Mutating a minibinder against a DUF2150 family protein

The target is a DUF2150 family protein from Halobacteria: MNDSTELLDLQKRQQKHDKEHHRDIFTLPYPERMNHYVLHFSKYVGRMSRDYADDDMRIEQIEKTLADSFIVGLAAANTLNLDLQNELEKMFGLEANGVAEWGEALNPADDVMDSEELKEWLFTRMASPAGRMANAMESLDHMEPMNTREVLEEETVEIISDLLIAAENLGTDLEEILDERWTEIEEESIL

The starting binder is: MLEITVRLFQGENLEDLSEDAEKIIEAAAEKFEEALEEFDEEDIEEAFIDLNAWIDSDGKPYVNISFLLILKDGDEDLNFTRIDIDDLD

Computed backbone of the complex, before any changes:
């Protein structure tokens, strides 16, 4: 019925990618897989910070950073055994079917950002989840009492929601940029 | 023969689940059998069953589960489900 790709289909595609192209990570225990993704996400937040300081930034680089971050978000959700569709519905009290519909539902059309506003917004939105996830991973290493899983779950879903909003603001076909990025990574074995 | 890999993670702050382990295994096996109903087992190359045991914000223990089926034709099926441990007894 809907033309837009569903989150579960993207999660399946990411699992296939990880099994076939990142077997060394895919077969690791949960804490090591999550640490890998938290470190990668932190790297992309650093790239977002440098990108927004760059006056010559092109939309294609913003789209690449968006795709890379979304891929890591999908991998983290799969590692946490999260059904992203269900988690978004629970967190926001909303219903939507595909990624485009989610982007629209999460971000009413009245709040249009230009590319400079979007770069700053994206960095600002991603920095806090990255810090909280890093703190959660540090707590696992130090055996501290906290709901580490709940933090990782909530921040992963928040990251995905913010990236859906960003794609909506760019007018980007999220499935297309993800497909291009998966293809690029799979051909070059970049990770 | 279908190769099944089972992976369990239990959060450090979660109490020992050994008393509930048999009930959890039985519930997970039943849910796995339901996930297999759409497929002939001869068409499945591998299955991954991930069990992540945690505590929710109300202090109640649960297990998030994924079943990943790798089919011999290269297709995959991914299914998520949940066991609320207190509901087992």
């Amino acid at each position: 019925m809907n033309d837009s790709t569903e989150l579960l289909d993207l999660q399946k595609r990411q699992q296939k990618h990880d099994k076939e192209h990142h077997r060394d990570i895919f077969t690791l225990p949960y804490p090591e897989r999550m640490n890998h993704y938290v470190l990668h996400f932190s790297k992309y937040v650093g790239r977002m910070s440098r990108d927004y300081a760059d006056d010559d930034m092109r939309i294609e680089q913003i789209e690449k950073t968006l795709a890379d971050s979304f891929i890591v978000g999908l991998a983290a959700a799969n590692t946490l055994n999260l059904d992203l569709q269900n988690e978004l519905e629970k967190m926001f009290g909303l219903e939507a079917n595909g990624v485009a519909e989610w982007g629209e539902a999460l971000n009413p059309a009245d709040d249009v950002m230009d590319s400079e506003e979007l770069k700053e917004w994206l960095f600002t939105r991603m920095a806090s989840p990255a810090g909280r996830m890093a703190n959660a991973m540090e707590s696992l290493d130090h055996m501290e009492p906290m709901n580490t899983r709940e933090v990782l779950e909530e921040e992963t879903v928040e990251i995905i929601s913010d990236l859906l909003i960003a794609a909506e603001n760019l007018g980007t076909d999220l499935e297309e940029i993800l497909d291009e990025r998966w293809t690029e990574i799979e051909e070059e074995s970049i990770l | 023969m279908l190769e099944i890999t089972v992976r369990l993670f239990q959060g450090e702050n979660l109490e020992d689940l050994s008393e509930d382990a048999e009930k959890i295994i039985e519930a997970a096996a039943e849910k796995f059998e339901e996930a297999l109903e759409e497929f002939d087992e001869e068409d499945i190359e591998e299955a991954f069953i991930d069990l992540n045991a945690w505590i929710d914000s109300d202090g109640k223990p649960y297990v998030n589960i994924s079943f990943l089926l790798i089919l011999k034709d290269g297709d995959e099926d991914l299914n998520f489900t949940r066991i609320d441990i207190d509901d087992l007894d």

All structures and outcomes here are a model's predictions, and none comes from an experiment.

The first design makes F48L+Y62K+N64W on binder strands 2 and 3. Its parent, the starting binder, has no reliable placement on the target, so the old residues have no assignable contacts. It scores about the same and is set aside. Its placement is also uncertain, leaving nothing to interpret.

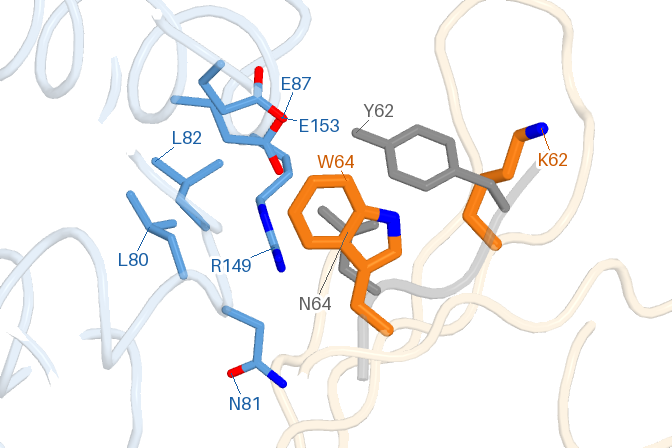
Y62K+N64W near target N81, E87 and E153, with old side chains gray, new ones orange and target residues blue. Dashes in these pictures mark polar contacts in a single prediction; the text counts only contacts that most of the models share.

W54N+S57R+F80I changes strand 2, a loop and strand 4 of the same unplaced parent. Predicted binding is weaker, so the parent stays. Losing two aromatics may remove useful packing surface, but there is no dependable pose to check.

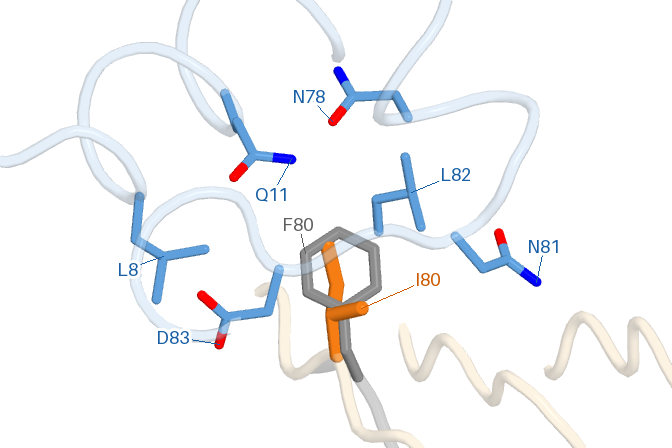
F80I with target L8, N78 and L82.

L68D puts an acid on strand 3, replacing a leucine with no known partners. This design scores above the parent and takes its place. The binder now has a credible pose, in which D68 hydrogen-bonds to target Q15 and forms a salt bridge with target K19. Leucine can do neither, so the carboxylate probably helps anchor the sheet against this polar helix.

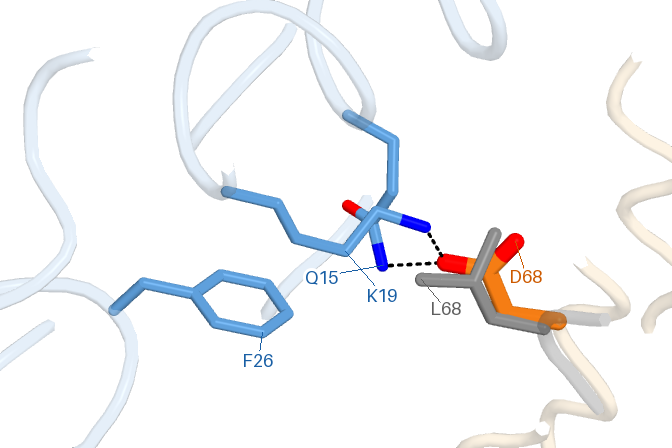
L68D with target Q15, K19 and F26.

Next is D50L+I55V+L78D. On strand 2, D50 pairs with target R33 and makes a backbone hydrogen bond to target N81, while I55 has no consistent partner. On strand 4, L78 rests against target Q11 and K12. Predicted binding is far weaker, and the mutations are dropped. The pose becomes uncertain again, plausibly through loss of the salt bridge, the leucine packing or both.

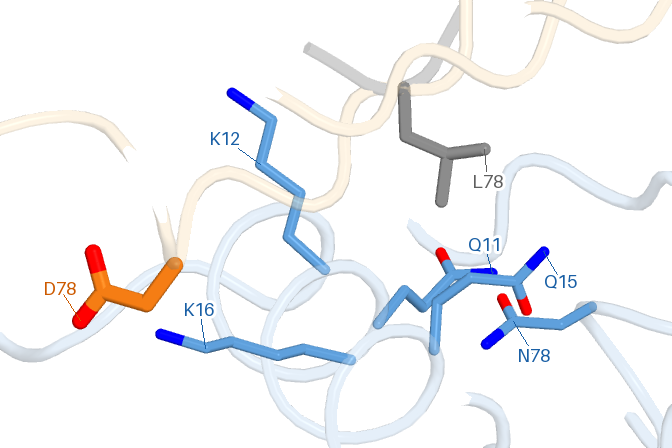
L78D, overlaid on the parent's pose, with target Q11, K12 and Q15.

F9Y+D56N+N64R spans strands 1 to 3. F9 lies against target Y30 and P31, D56 grazes target E150, and N64 hydrogen-bonds to target E153 and, through the backbone, N81. The combination is predicted to strengthen binding and is kept. Y9 and N56 retain the old contacts, while R64 adds packing and salt bridges to target E87 and E153. An arginine between two acids is a likely contributor despite target K90 nearby, though it is not tested alone.

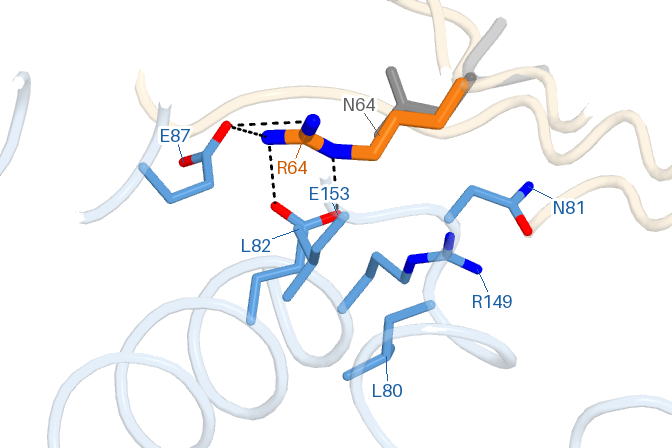
N64R with target N81, L82, E87 and E153.

In E46Y+W54F+F80W, strand 2 residue E46 starts out brushing target R23, and W54 leans on target Y30 and R149. F80 sits among target L8, N78, N81, L82 and D83. The design scores far below the parent and is discarded. No trustworthy pose remains. Tryptophan may be too bulky at 80, or phenylalanine may cover too little at 54, but the effects cannot be separated.

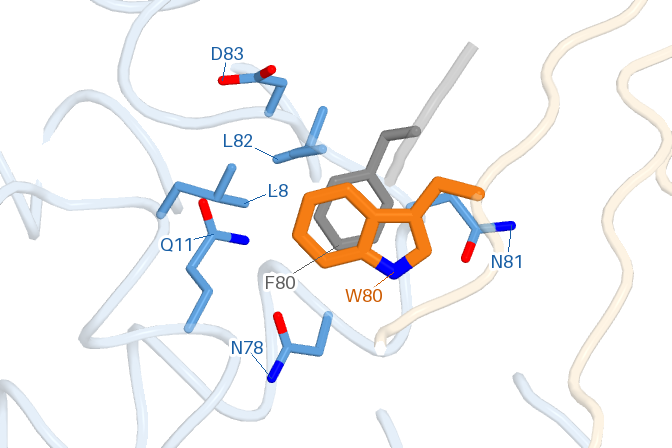
F80W with target L8, N78, N81, L82 and D83.

E15K+N52G+S66A alters a loop residue with no stable contact, a strand 2 asparagine that hydrogen-bonds to target R149, and a strand 3 serine touching target N81. Predicted binding is stronger, making this the parent. A66 still touches N81, while K15 and G52 have no steady partners. Binder Y9 and Y62 gain hydrogen bonds to the target backbone at Y30 and E150, and D50 loses its salt bridge. The sheet may settle differently, but contacts at the mutated sites do not explain the gain.

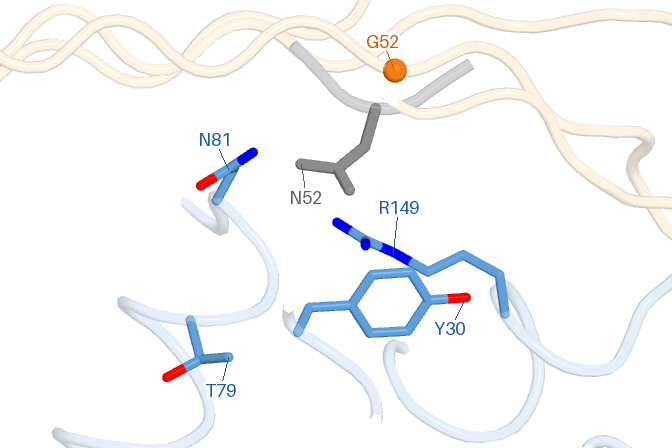
N52G with target Y30, T79, N81 and R149.

F48E+N56I+I70A acts on strands 2 and 3. F48 packs against target K19 and F26, N56 skims target N147 and E150, and I70 also rests on K19. These mutations are predicted to weaken binding and are not kept. E48 has no lasting contact, A70 hardly reaches K19, and I56 only grazes target M146. Lost packing around the lysine's hydrocarbon stem is a reasonable explanation.

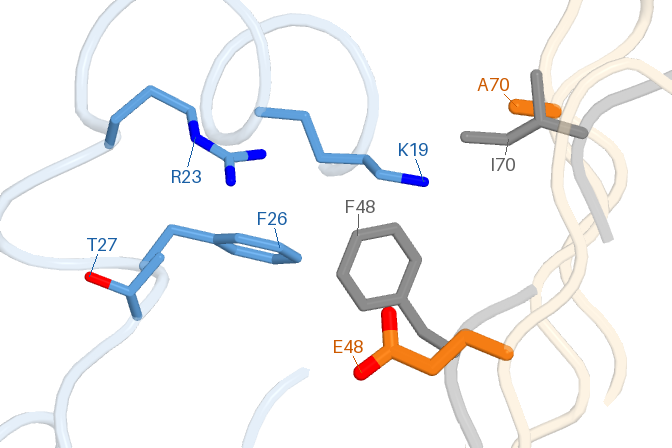
F48E+I70A with target K19, R23 and F26.

With E12A+D50N+R82K, the old residues are loop E12, against target M143; D50, lightly touching target N81; and strand 4 R82, paired with target E150 and E153. Predicted binding is much weaker, so the parent stands. N50 makes a backbone hydrogen bond to N81, but A12 loses contact, and K82 loses both salt bridges while staying near target K90. Lysine may be unable to span two acids as arginine's broad head does, although the other mutations could matter too.

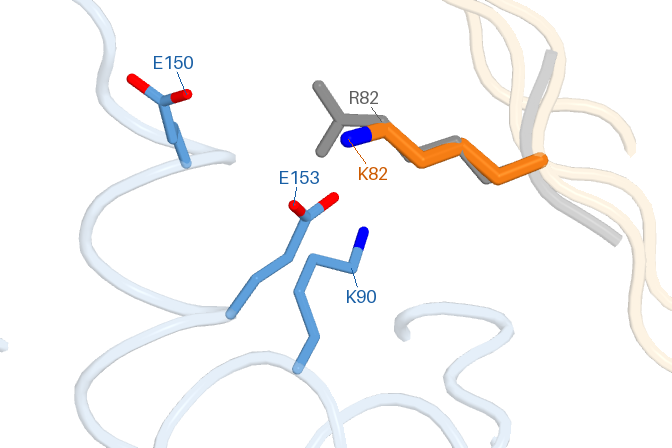
R82K with target K90, E150 and E153.

I65V trims a strand 3 residue that has no regular target contact. It scores level with the parent, which is retained. V65 only brushes target N81, so the missing carbon probably matters little.

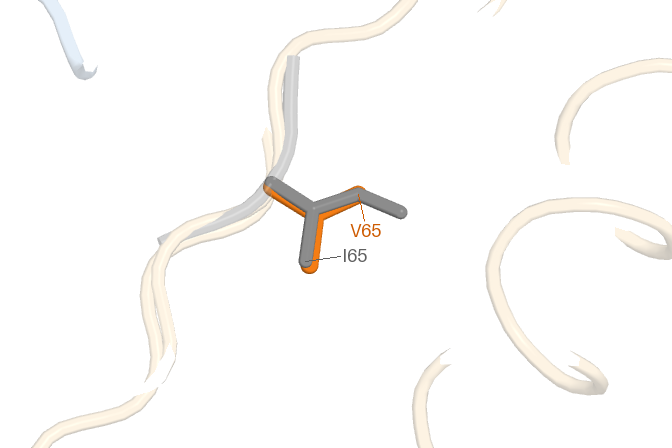
I65V, with no target residue close enough to draw.

A47V+W54Y+I70D involves strands 2 and 3. A47 has no steady partner, W54 lies on target Y30 and R149, and I70 on target K19. The design scores above the parent and replaces it. V47 remains uninvolved, Y54 keeps the packing and adds a hydrogen bond to R149, and D70 forms a salt bridge with K19. Either may help: tyrosine offers a ring plus a hydroxyl, and aspartate offers a charge that the earlier alanine lacks.

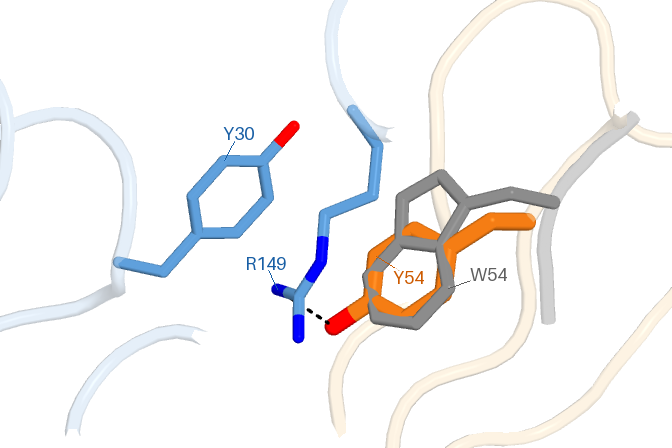
W54Y with target Y30 and R149.

E12P replaces the loop glutamate, which now just grazes target L140. Predicted binding is essentially unchanged, and E12 stays. Proline packs against target M143, but this loop contact apparently adds little.

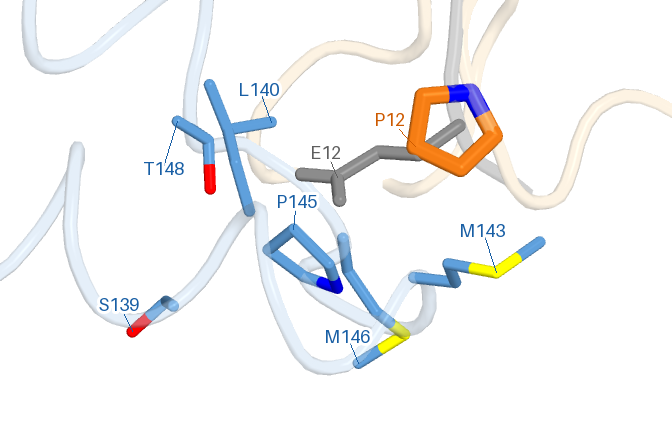
E12P with target L140, M143 and P145.

Y54E+D68Y+D70Y exchanges rings and acids. Y54 contacts target Y30 and R149, D68 bonds to target Q15, and both aspartates pair with target K19. The result scores far below the parent and is dropped. The pose shifts, with E54 pairing with R149, Y68 against target N81, and Y70 against target Q15 and F26. These contacts probably cannot make up for the lost K19 salt bridges and ring packing at 54.

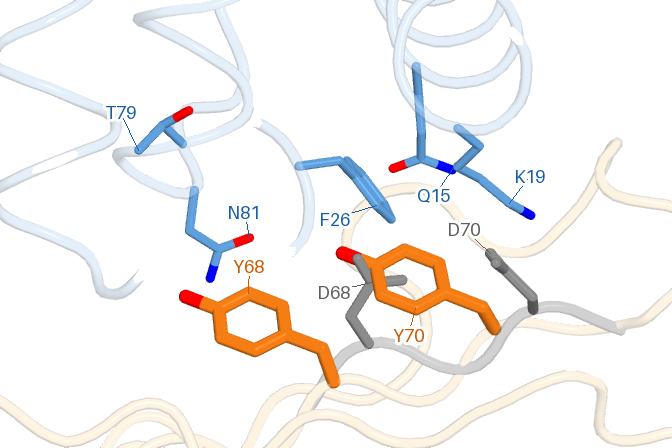
D68Y+D70Y, with the parent overlaid on the new pose, near target Q15, K19, F26 and N81.

L2I changes an N-terminal loop residue with no persistent target contact. The design scores about the same and is not adopted. Binder R7 gains a hydrogen bond to the backbone of target L28, but I2 stays away from the interface, which likely explains the tie.

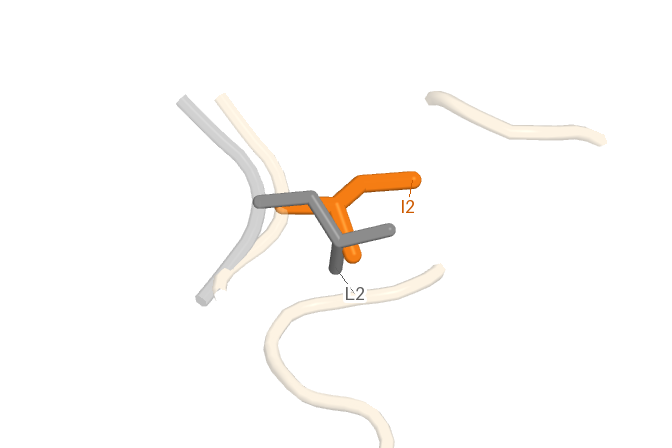
L2I, with no target residue within drawing range.

E76I replaces a strand 4 glutamate that touches target Q15 and forms a salt bridge with target K19. It is predicted to strengthen binding and is kept. I76 lies against target K12, Q15 and K16, while binder D70 gains a salt bridge to target R23. With D68 and D70 already serving K19, packing along those long side chains is probably worth more than another acid.

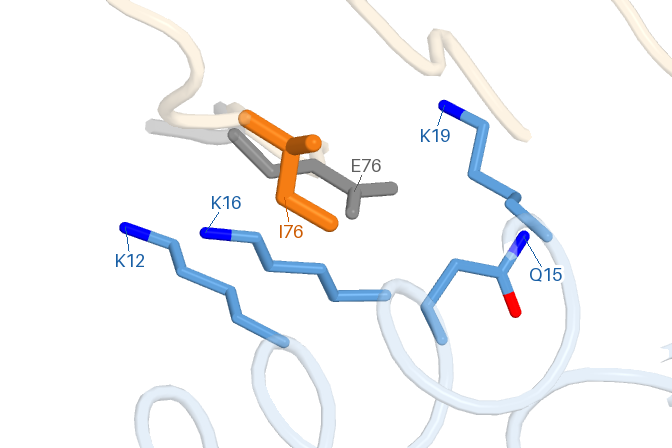
E76I with target K12, Q15, K16 and K19.

That design is the best overall, scoring far above the start with a confidently predicted interface. It carries F9Y+E15K+A47V+N52G+W54Y+D56N+N64R+S66A+L68D+I70D+E76I: MLEITVRLYQGENLKDLSEDAEKIIEAAAEKFEEALEEFDEEDIEEVFIDLGAYINSDGKPYVRIAFDLDLKDGDIDLNFTRIDIDDLD

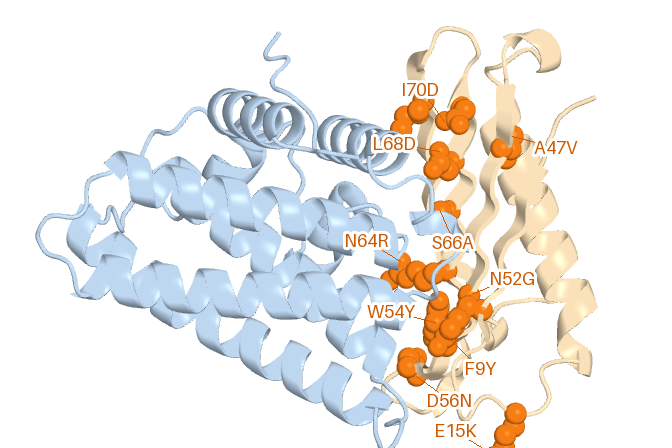
The final complex, with the target pale blue, the binder pale orange and side chains that differ from the start as orange spheres.

The predictions favor a sheet that matches the target's charges patch by patch. Target Q15, K19 and R23 suit acids at binder 68 and 70, with aliphatic residues at 76 and 78 lying along the same helix. Only L68D and E76I show gains in isolation. The grouped mutations suggest arginines at binder 64 and 82 near the target's acidic patch, though R82 has no salt bridge in the final model. They also point to tyrosines at 9 and 54 around target Y30, and phenylalanine at 80 against target N78 and the loop after it. The predictions disfavor combinations that strip acids or packing from around target K19, take the ring from binder 54, resize F80, or exchange the acidic and nonpolar roles of D50 and L78.